# Interface edits in a minibinder for a bacterial nucleotidyl transferase domain protein

The target is a bacterial polymerase nucleotidyl transferase domain-containing protein.

Target sequence: MIDIEALKPQIVEKLKPLNPKRIILFGSYAYGTPSEESDLDLCIITESAGTKIEKKSKIRNALKDIVIAKDILVENEEYYLSHSDENWINTALYDARHKGKVLYEQK

Starting binder sequence: MNFLFRLLRRLRRRYSKDEAIELFTDIFMKLLEKGELLEYDEDYDYDAPEYDMKYFAKRLKKKKKKGSLSKKEAYKEAKSFIKNMYKRYFPDQ

The two are predicted to dock like this:
Amino acid sequence: MIDIEALKPQIVEKLKPLNPKRIILFGSYAYGTPSEESDLDLCIITESAGTKIEKKSKIRNALKDIVIAKDILVENEEYYLSHSDENWINTALYDARHKGKVLYEQK
Amino acid sequence: MNFLFRLLRRLRRRYSKDEAIELFTDIFMKLLEKGELLEYDEDYDYDAPEYDMKYFAKRLKKKKKKGSLSKKEAYKEAKSFIKNMYKRYFPDQ
């Protein structure tokens, strides 16, 4: 079982160089009961350029020393807000927005 | 595993909305019981509807495992989720 409280500042430190607007923890480590098989579920809001695949790859590489299965969502703010309102209940973006823990937010 | 959303689209063409939702929910629950929905490749970039289905399946399985949902409650939640997917991806009816 991973100590999520110790990981939170490491996640922020490793991802800040990518200039994210927000880093959101969701899933069992945010509002559930994690198990040994639980993924680290992260939603990164960013306006950086590139394809979604390229952005996910940079995020995964930045977090490579944190050895756990990861579920990475990356979206810009417009897509995030428009796909996480009440019409999108029971999706990952909805849960990230309404139940997630914001680990970092750019001022 | 894009075939799940493709299956829903095919059911939509052959059945009424309510019938398609119910048939797909039955198939979804059978696949969940077999564990076939829970295979997740963290390096694969799933299409939005497929990702949403896998995310929901994972959460639903966890709730059942914890004993926080009965069989009937799990089916009801799955049906509601499928109805919402239908509305999102087939908005003309």

Every structure and binding outcome described here is predicted by computation, not measured.

## Helix 4 and the surrounding surface

Making R88N in the starting binder raises predicted binding sharply. On helix 4, the arginine lies against target W88 and hydrogen-bonds to the backbone of target N87 and I89. Asparagine gives up the I89 bond but keeps the rest, and binder N84 gains a bond to the backbone of target N87. The shorter side chain may let the helix settle more closely against this target loop. The variant becomes the reference, the best design so far, on which further edits are made.

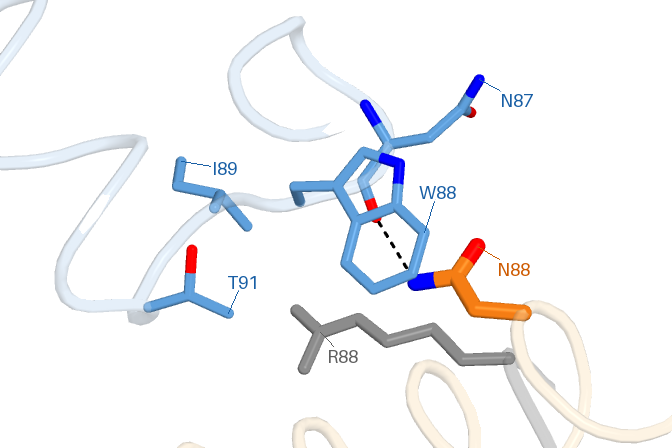
R88N beside target N87, W88, I89 and T91, with the old side chain gray, the new one orange and target residues blue. Only one of the repeated predictions is pictured each time, with dashes for its possible hydrogen bonds; some don't hold up in repeat predictions, and the text doesn't count them.

Compared with the reference, D45W+F56N+Y89W produces much looser predicted binding. Loop residue D45 loses its salt bridge to target K56 and its contact with target I53, while position 89 leaves target W88. On helix 3, N56 replaces ring contact with target N90 by a bond to its backbone. Binder Y40 and R59 also lose polar contacts, so the damage cannot be assigned to one edit.

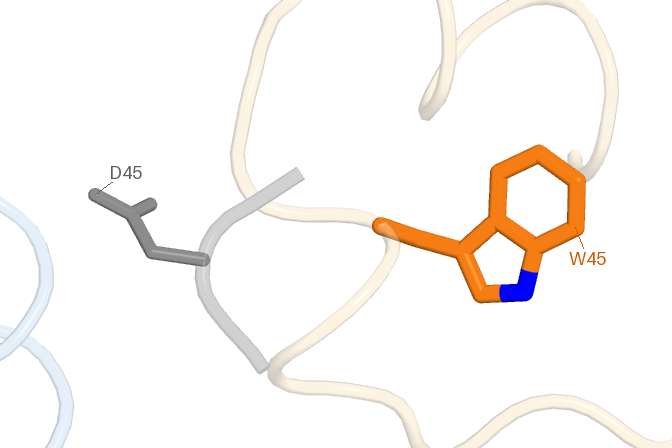
D45W, with the old binder laid onto the new pose and no target residue near enough to draw.

For this binder, R9K is predicted to be roughly binding-neutral. Neither side chain makes steady contact with the target, and the charge is unchanged. The reference keeps R9.

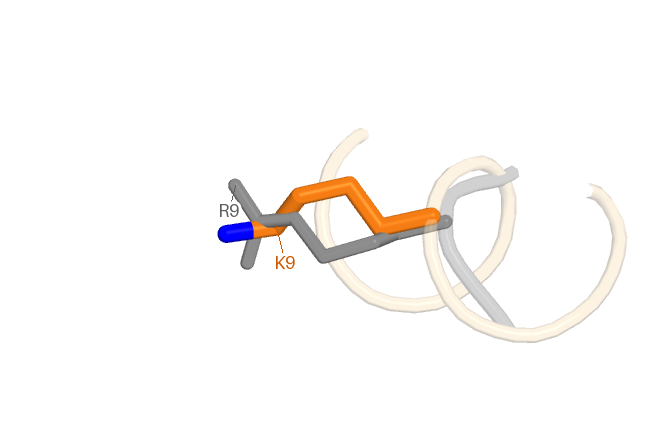
R9K, with no target residue near enough to draw.

D45T+F56N+R59N is a predicted loss for binding. Threonine still touches target I53 but cannot form the salt bridge to target K56, and N56 again trades ring contact for a backbone bond. N59 loses the arginine's links to target N90 and D95, and binder N84 loses its hydrogen bond. New salt bridges from binder K58 and K65 to target D41 and E37 apparently do not compensate.

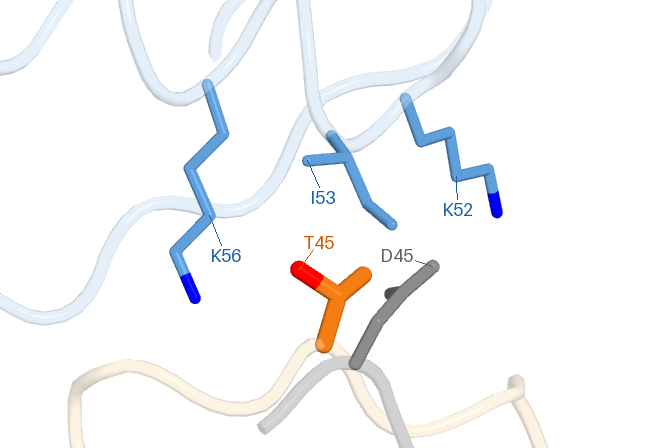
D45T beside target K52, I53 and K56.

## Helix 3 and the central patch

Relative to the reference, Y51F makes the design a far poorer predicted binder. This helix 3 tyrosine rests against target D71, L73 and A92 and hydrogen-bonds to D71. Phenylalanine keeps the nonpolar contacts with L73 and A92, but target D71 loses its bonds to both position 51 and binder Y40. Since only a hydroxyl is removed, that group probably helps organize the polar contacts around the aspartate.

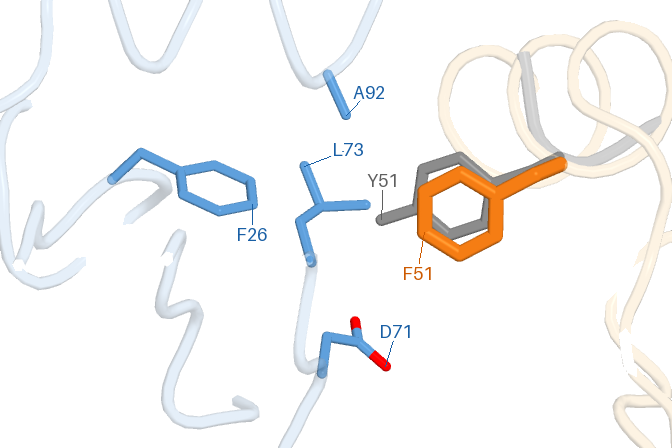
Y51F among target F26, D71, L73 and A92.

If Y51R+K71E+N88R is made, predicted binding falls steeply. R51 leaves the tyrosine's site for a salt bridge with target E75, close to the like charge of target K52, and binder Y40 loses its bond to target D71. N88R reverses the earlier favorable edit, and the bond from binder N84 disappears. Binder position 71 has no steady contact in either form, which makes the other two edits the likelier causes.

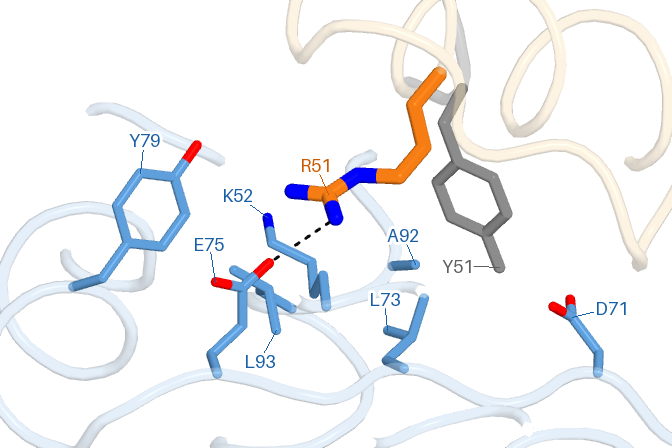
Y51R with target K52, D71, L73, E75 and their neighbors.

Y51D+Y55F+N88R gives far looser modelled binding than the reference. The variant cannot be placed reliably on the target, so its contacts are unknown. In the reference, binder Y55 lies against target F26, T91, A92 and D95 and hydrogen-bonds to target Y31 and D95. Removing its hydroxyl along with the ring at 51, while restoring arginine at 88, plausibly weakens several anchors at once.

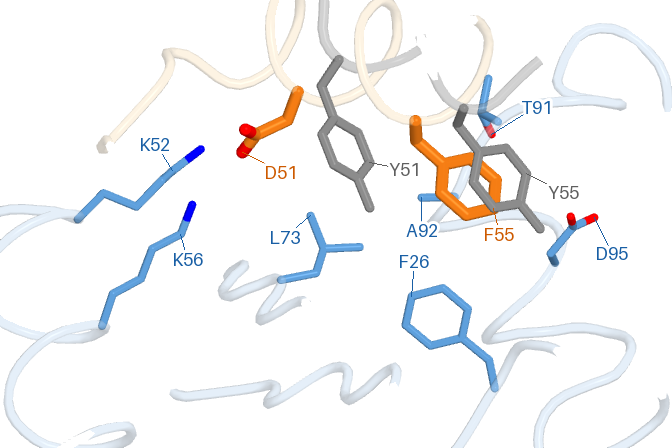
Y55F and Y51D with target F26, L73, T91, A92, D95 and nearby lysines.

D52P+K58F+R59L is predicted to hinder binding severely, again leaving no dependable bound arrangement. In the reference, binder D52 touches target T91, K58 grazes target D39, and R59 bonds to target N90 and D95. All three charges disappear, and proline may distort helix 3, but these effects cannot be separated.

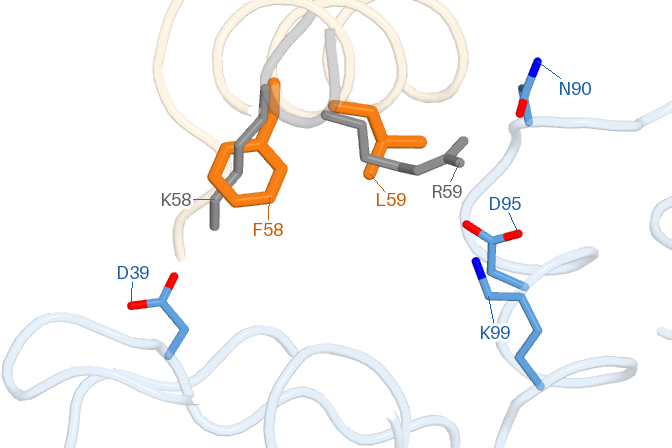
R59L and K58F near target D39, N90, D95 and K99.

Y55W is a loss for computed binding. Tryptophan keeps contact with target F26, T91 and A92, reaches target D41 and still hydrogen-bonds to target D95. However, it no longer lies against D95 or bonds to target Y31. The larger ring, with its differently placed donor, seems to fit this site less well than tyrosine.

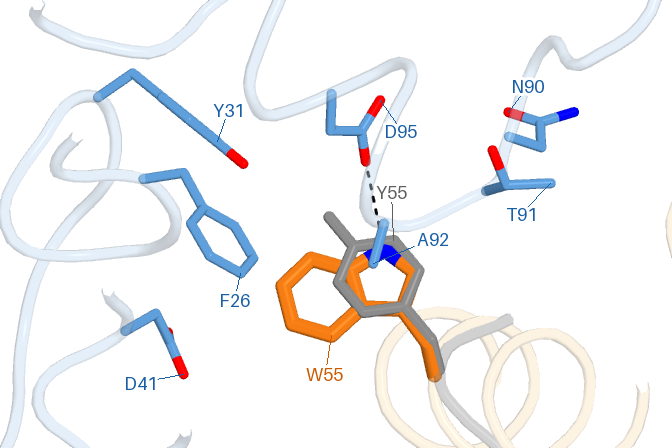
Y55W among target F26, Y31, D41, T91, A92 and D95.

Relative to the reference, R59K+N84R+Y89F yields an about equivalent predicted binder. Lysine reproduces the arginine's bonds to target N90 and D95, and F89 still meets target W88. R84 exchanges a bond to the backbone of target N87 for one to that of target I89, which it also touches. Each contact is preserved or replaced, which may explain the tolerance. These edits are not carried forward.

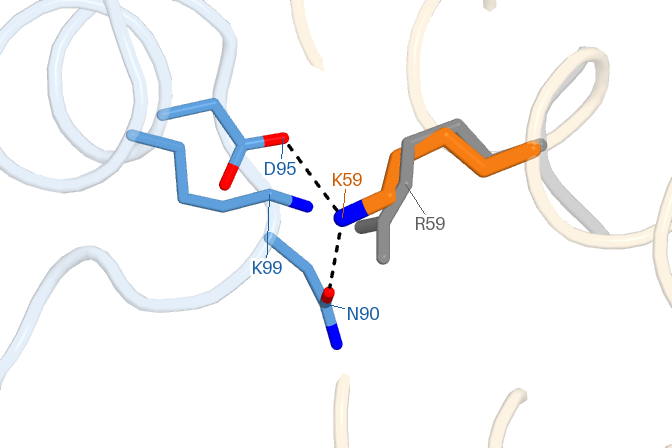
R59K near target N90, D95 and K99.

Making D52S+Y55R+F56T sends predicted binding far down, and no trustworthy complex emerges. The original residues together cover target F26, N90, T91, A92 and D95. Replacing both rings with a flexible cation and a small polar group probably removes much of the packing surface of helix 3, although the serine may also contribute. The reference still carries only R88N.

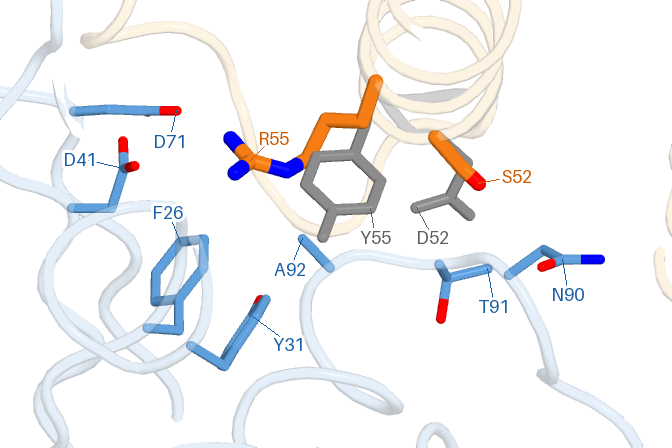
Y55R and D52S, with the variant laid onto the earlier design's pose, near target F26, Y31, N90, T91 and A92.

## The binder loop and the flanks of the interface

Compared with the reference, E42I+F81W+K87N produces tighter predicted binding. Loop position 42 exchanges a salt bridge with target R60 for a backbone hydrogen bond to the same residue. On helix 4, F81 touches target N90, whereas W81, which has a ring NH to donate, bonds to the backbone of target I89. Binder position 87 loses only a glancing contact.

Binder M85 also settles against target W88 and T91, and binder R59 against target N90, suggesting a closer fit along that target loop. No edit is isolated, and all three enter the new reference.

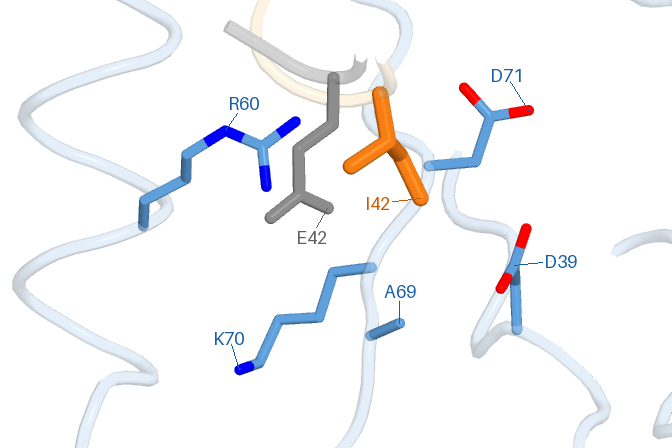
E42I beside target D39, R60, A69, K70 and D71.

For this binder, A48P+Y51R+R59K is about binding-neutral in the prediction. Position 48 only brushes target Y79 before and after, and K59 keeps the polar links to target N90 and D95. R51 again pairs with target E75 near target K52, and the bonds from binder positions 40 and 51 to target D71 vanish, while binder Y46 gains contact with target I53. The new contacts may compensate, but they do not fully explain why losing Y51 is tolerated here. The reference is unchanged.

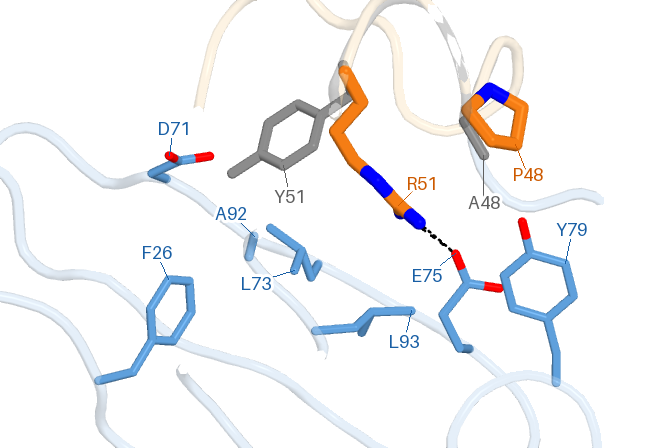
Y51R and A48P with target D71, L73, E75, Y79 and their neighbors.

A48D+R59L+Y89W is a predicted gain for binding. Where alanine scarcely reaches the target, D48 on helix 3 forms a salt bridge with target K52 and a hydrogen bond to target Y79, despite the nearby negative charge of target E75. L59 still touches target N90 but gives up the hydrogen bond to it and the salt bridge to target D95. It also removes a positive charge near target K99. W89 only grazes target W88.

The aspartate's new bonds and the relief of repulsion at 59 are both plausible contributors, and the salt bridge from 59 is evidently dispensable in this setting. All three edits pass into the reference.

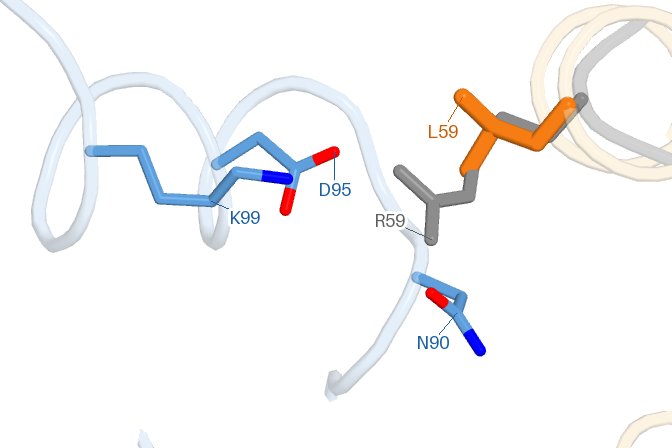
R59L near target N90, D95 and K99.

## The target strand and adjoining loops

Relative to this reference, D43L+Y51W+D52N makes a much poorer predicted binder. W51 touches target D71 and L73 but lacks the hydrogen bond to D71 and the contact with target A92. Binder I42 loses its hold on target R60, K70 and D71. N52 still meets target T91, and L43 gives up only a faint contact with target R60. Either the bulkier ring or the leucine next to I42 could be displacing the binder loop.

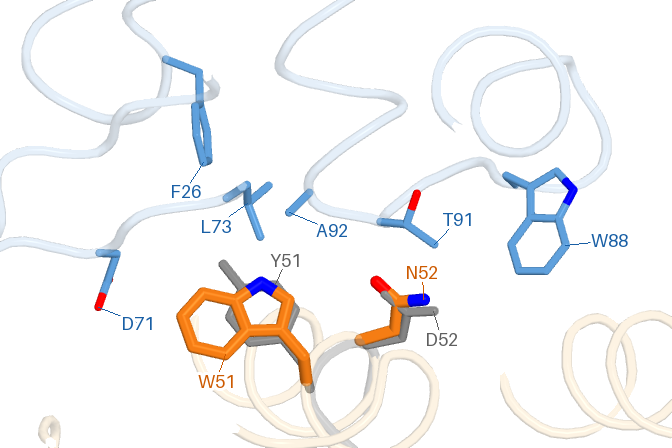
Y51W and D52N among target F26, D71, L73, W88, T91 and A92.

If Y51D is made alone, predicted binding goes down. The aspartate has no lasting target contact, binder Y40 loses its bond to target D71, and binder I42 loses its links to target R60 and A69. A short, charged side chain presumably cannot cover target L73 and A92 and may be repelled by target D71. This single edit also shows that the modelled loop contacts depend on position 51.

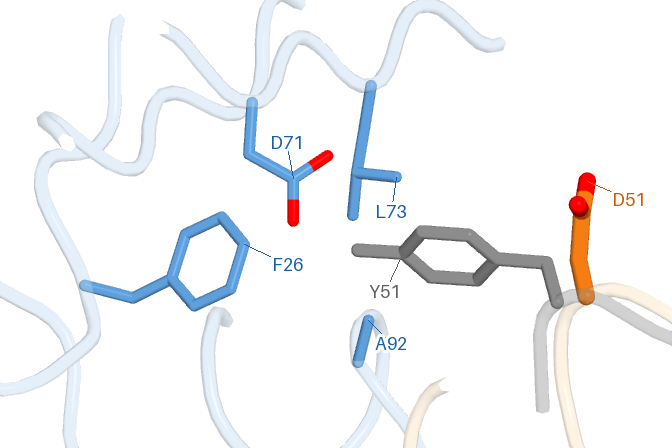
Y51D with target F26, D71, L73 and A92.

D52M+Y55S+N88F produces far looser computed binding than the reference, with no reliable placement on the target. Serine lacks the ring that binder Y55 lays across target N90, T91, A92 and D95. The F88 side chain cannot hydrogen-bond to the backbone of target N87, and M52 alters the residue facing target T91. Any of these changes could contribute.

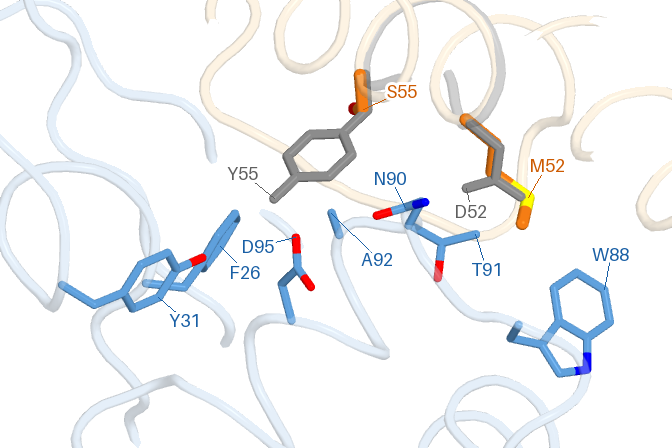
Y55S and D52M, with the variant laid onto the earlier design's pose, near target F26, N90, T91, A92 and D95.

For this binder, I42E+Y51R+W81F is predicted to hinder binding greatly. E42 keeps the backbone bond to target R60, but loses the isoleucine's packing against target D39 and A69 and brings a like charge near D39. R51 touches target L73 and pairs with target E75, again near target K52 and without a bond to target D71. F81 returns to target N90, giving up the bond to target I89.

Binder D45 and M85 also lose their links to target K56 and T91, respectively, and added packing by binder D48 and W89 does not appear to offset the losses. Because R51 is tolerated in an earlier variant carrying I42 and W81, the two reversions may share responsibility.

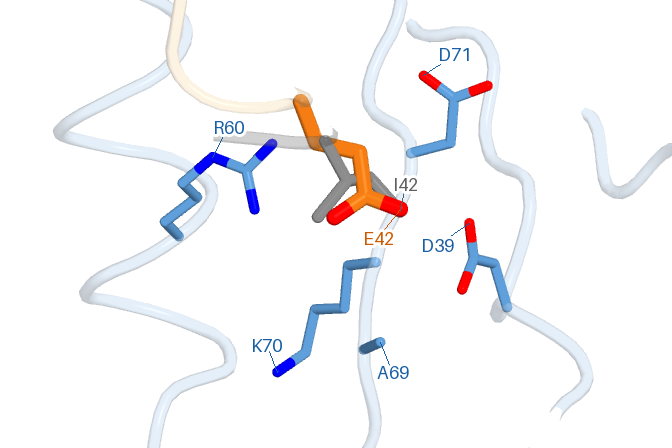
I42E beside target D39, R60, A69, K70 and D71.

## The interface as a whole

The best design carries E42I+A48D+R59L+F81W+K87N+R88N+Y89W. It is predicted to bind far better than the starting binder, and its interface is modelled with confidence.

Final binder sequence: MNFLFRLLRRLRRRYSKDEAIELFTDIFMKLLEKGELLEYDIDYDYDDPEYDMKYFAKLLKKKKKKGSLSKKEAYKEAKSWIKNMYNNWFPDQ

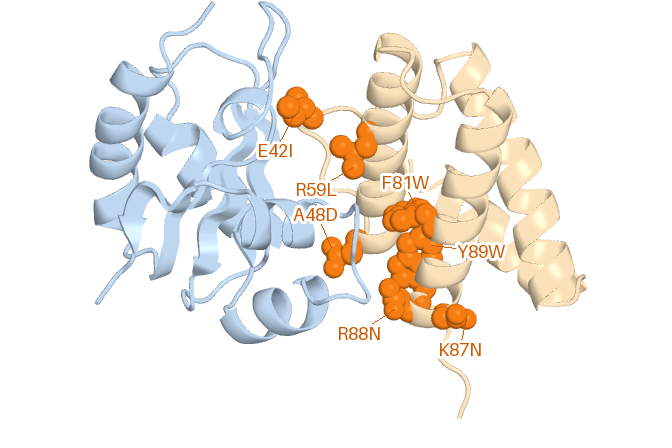
The final complex, with the target pale blue, the binder pale orange and side chains that differ from the start as orange spheres.

At the center of the interface, the predictions favor tyrosines at binder positions 51 and 55, each combining ring packing with a hydrogen bond to a target aspartate. Y51 covers target L73 and A92 and shares target D71 with binder Y40, while Y55 covers target T91 and A92 and bonds to target D95. Along the target loop from N87 to T91, they favor side chains that donate hydrogen bonds to the backbone. The clearest case is asparagine over arginine at binder position 88, accompanied by W81 and N84, with M85 supplying nonpolar contact.

On the flanks, the evidence comes from combined edits. The favored set has isoleucine at binder position 42, aspartates at 45 and 48 facing target K56 and K52, D52 against target T91, and F56 and L59 against target N90. Position 59 need not be charged, and position 89 accepts different aromatic residues.

The predictions argue against removing the hydroxyl at 51, putting an acid there, or enlarging either central tyrosine to tryptophan. Arginine at 51 is neutral in one combination and accompanies large losses in the others. Combinations that strip the rings from 55 or 56, or replace D45 or D52, are consistently predicted to bind less well.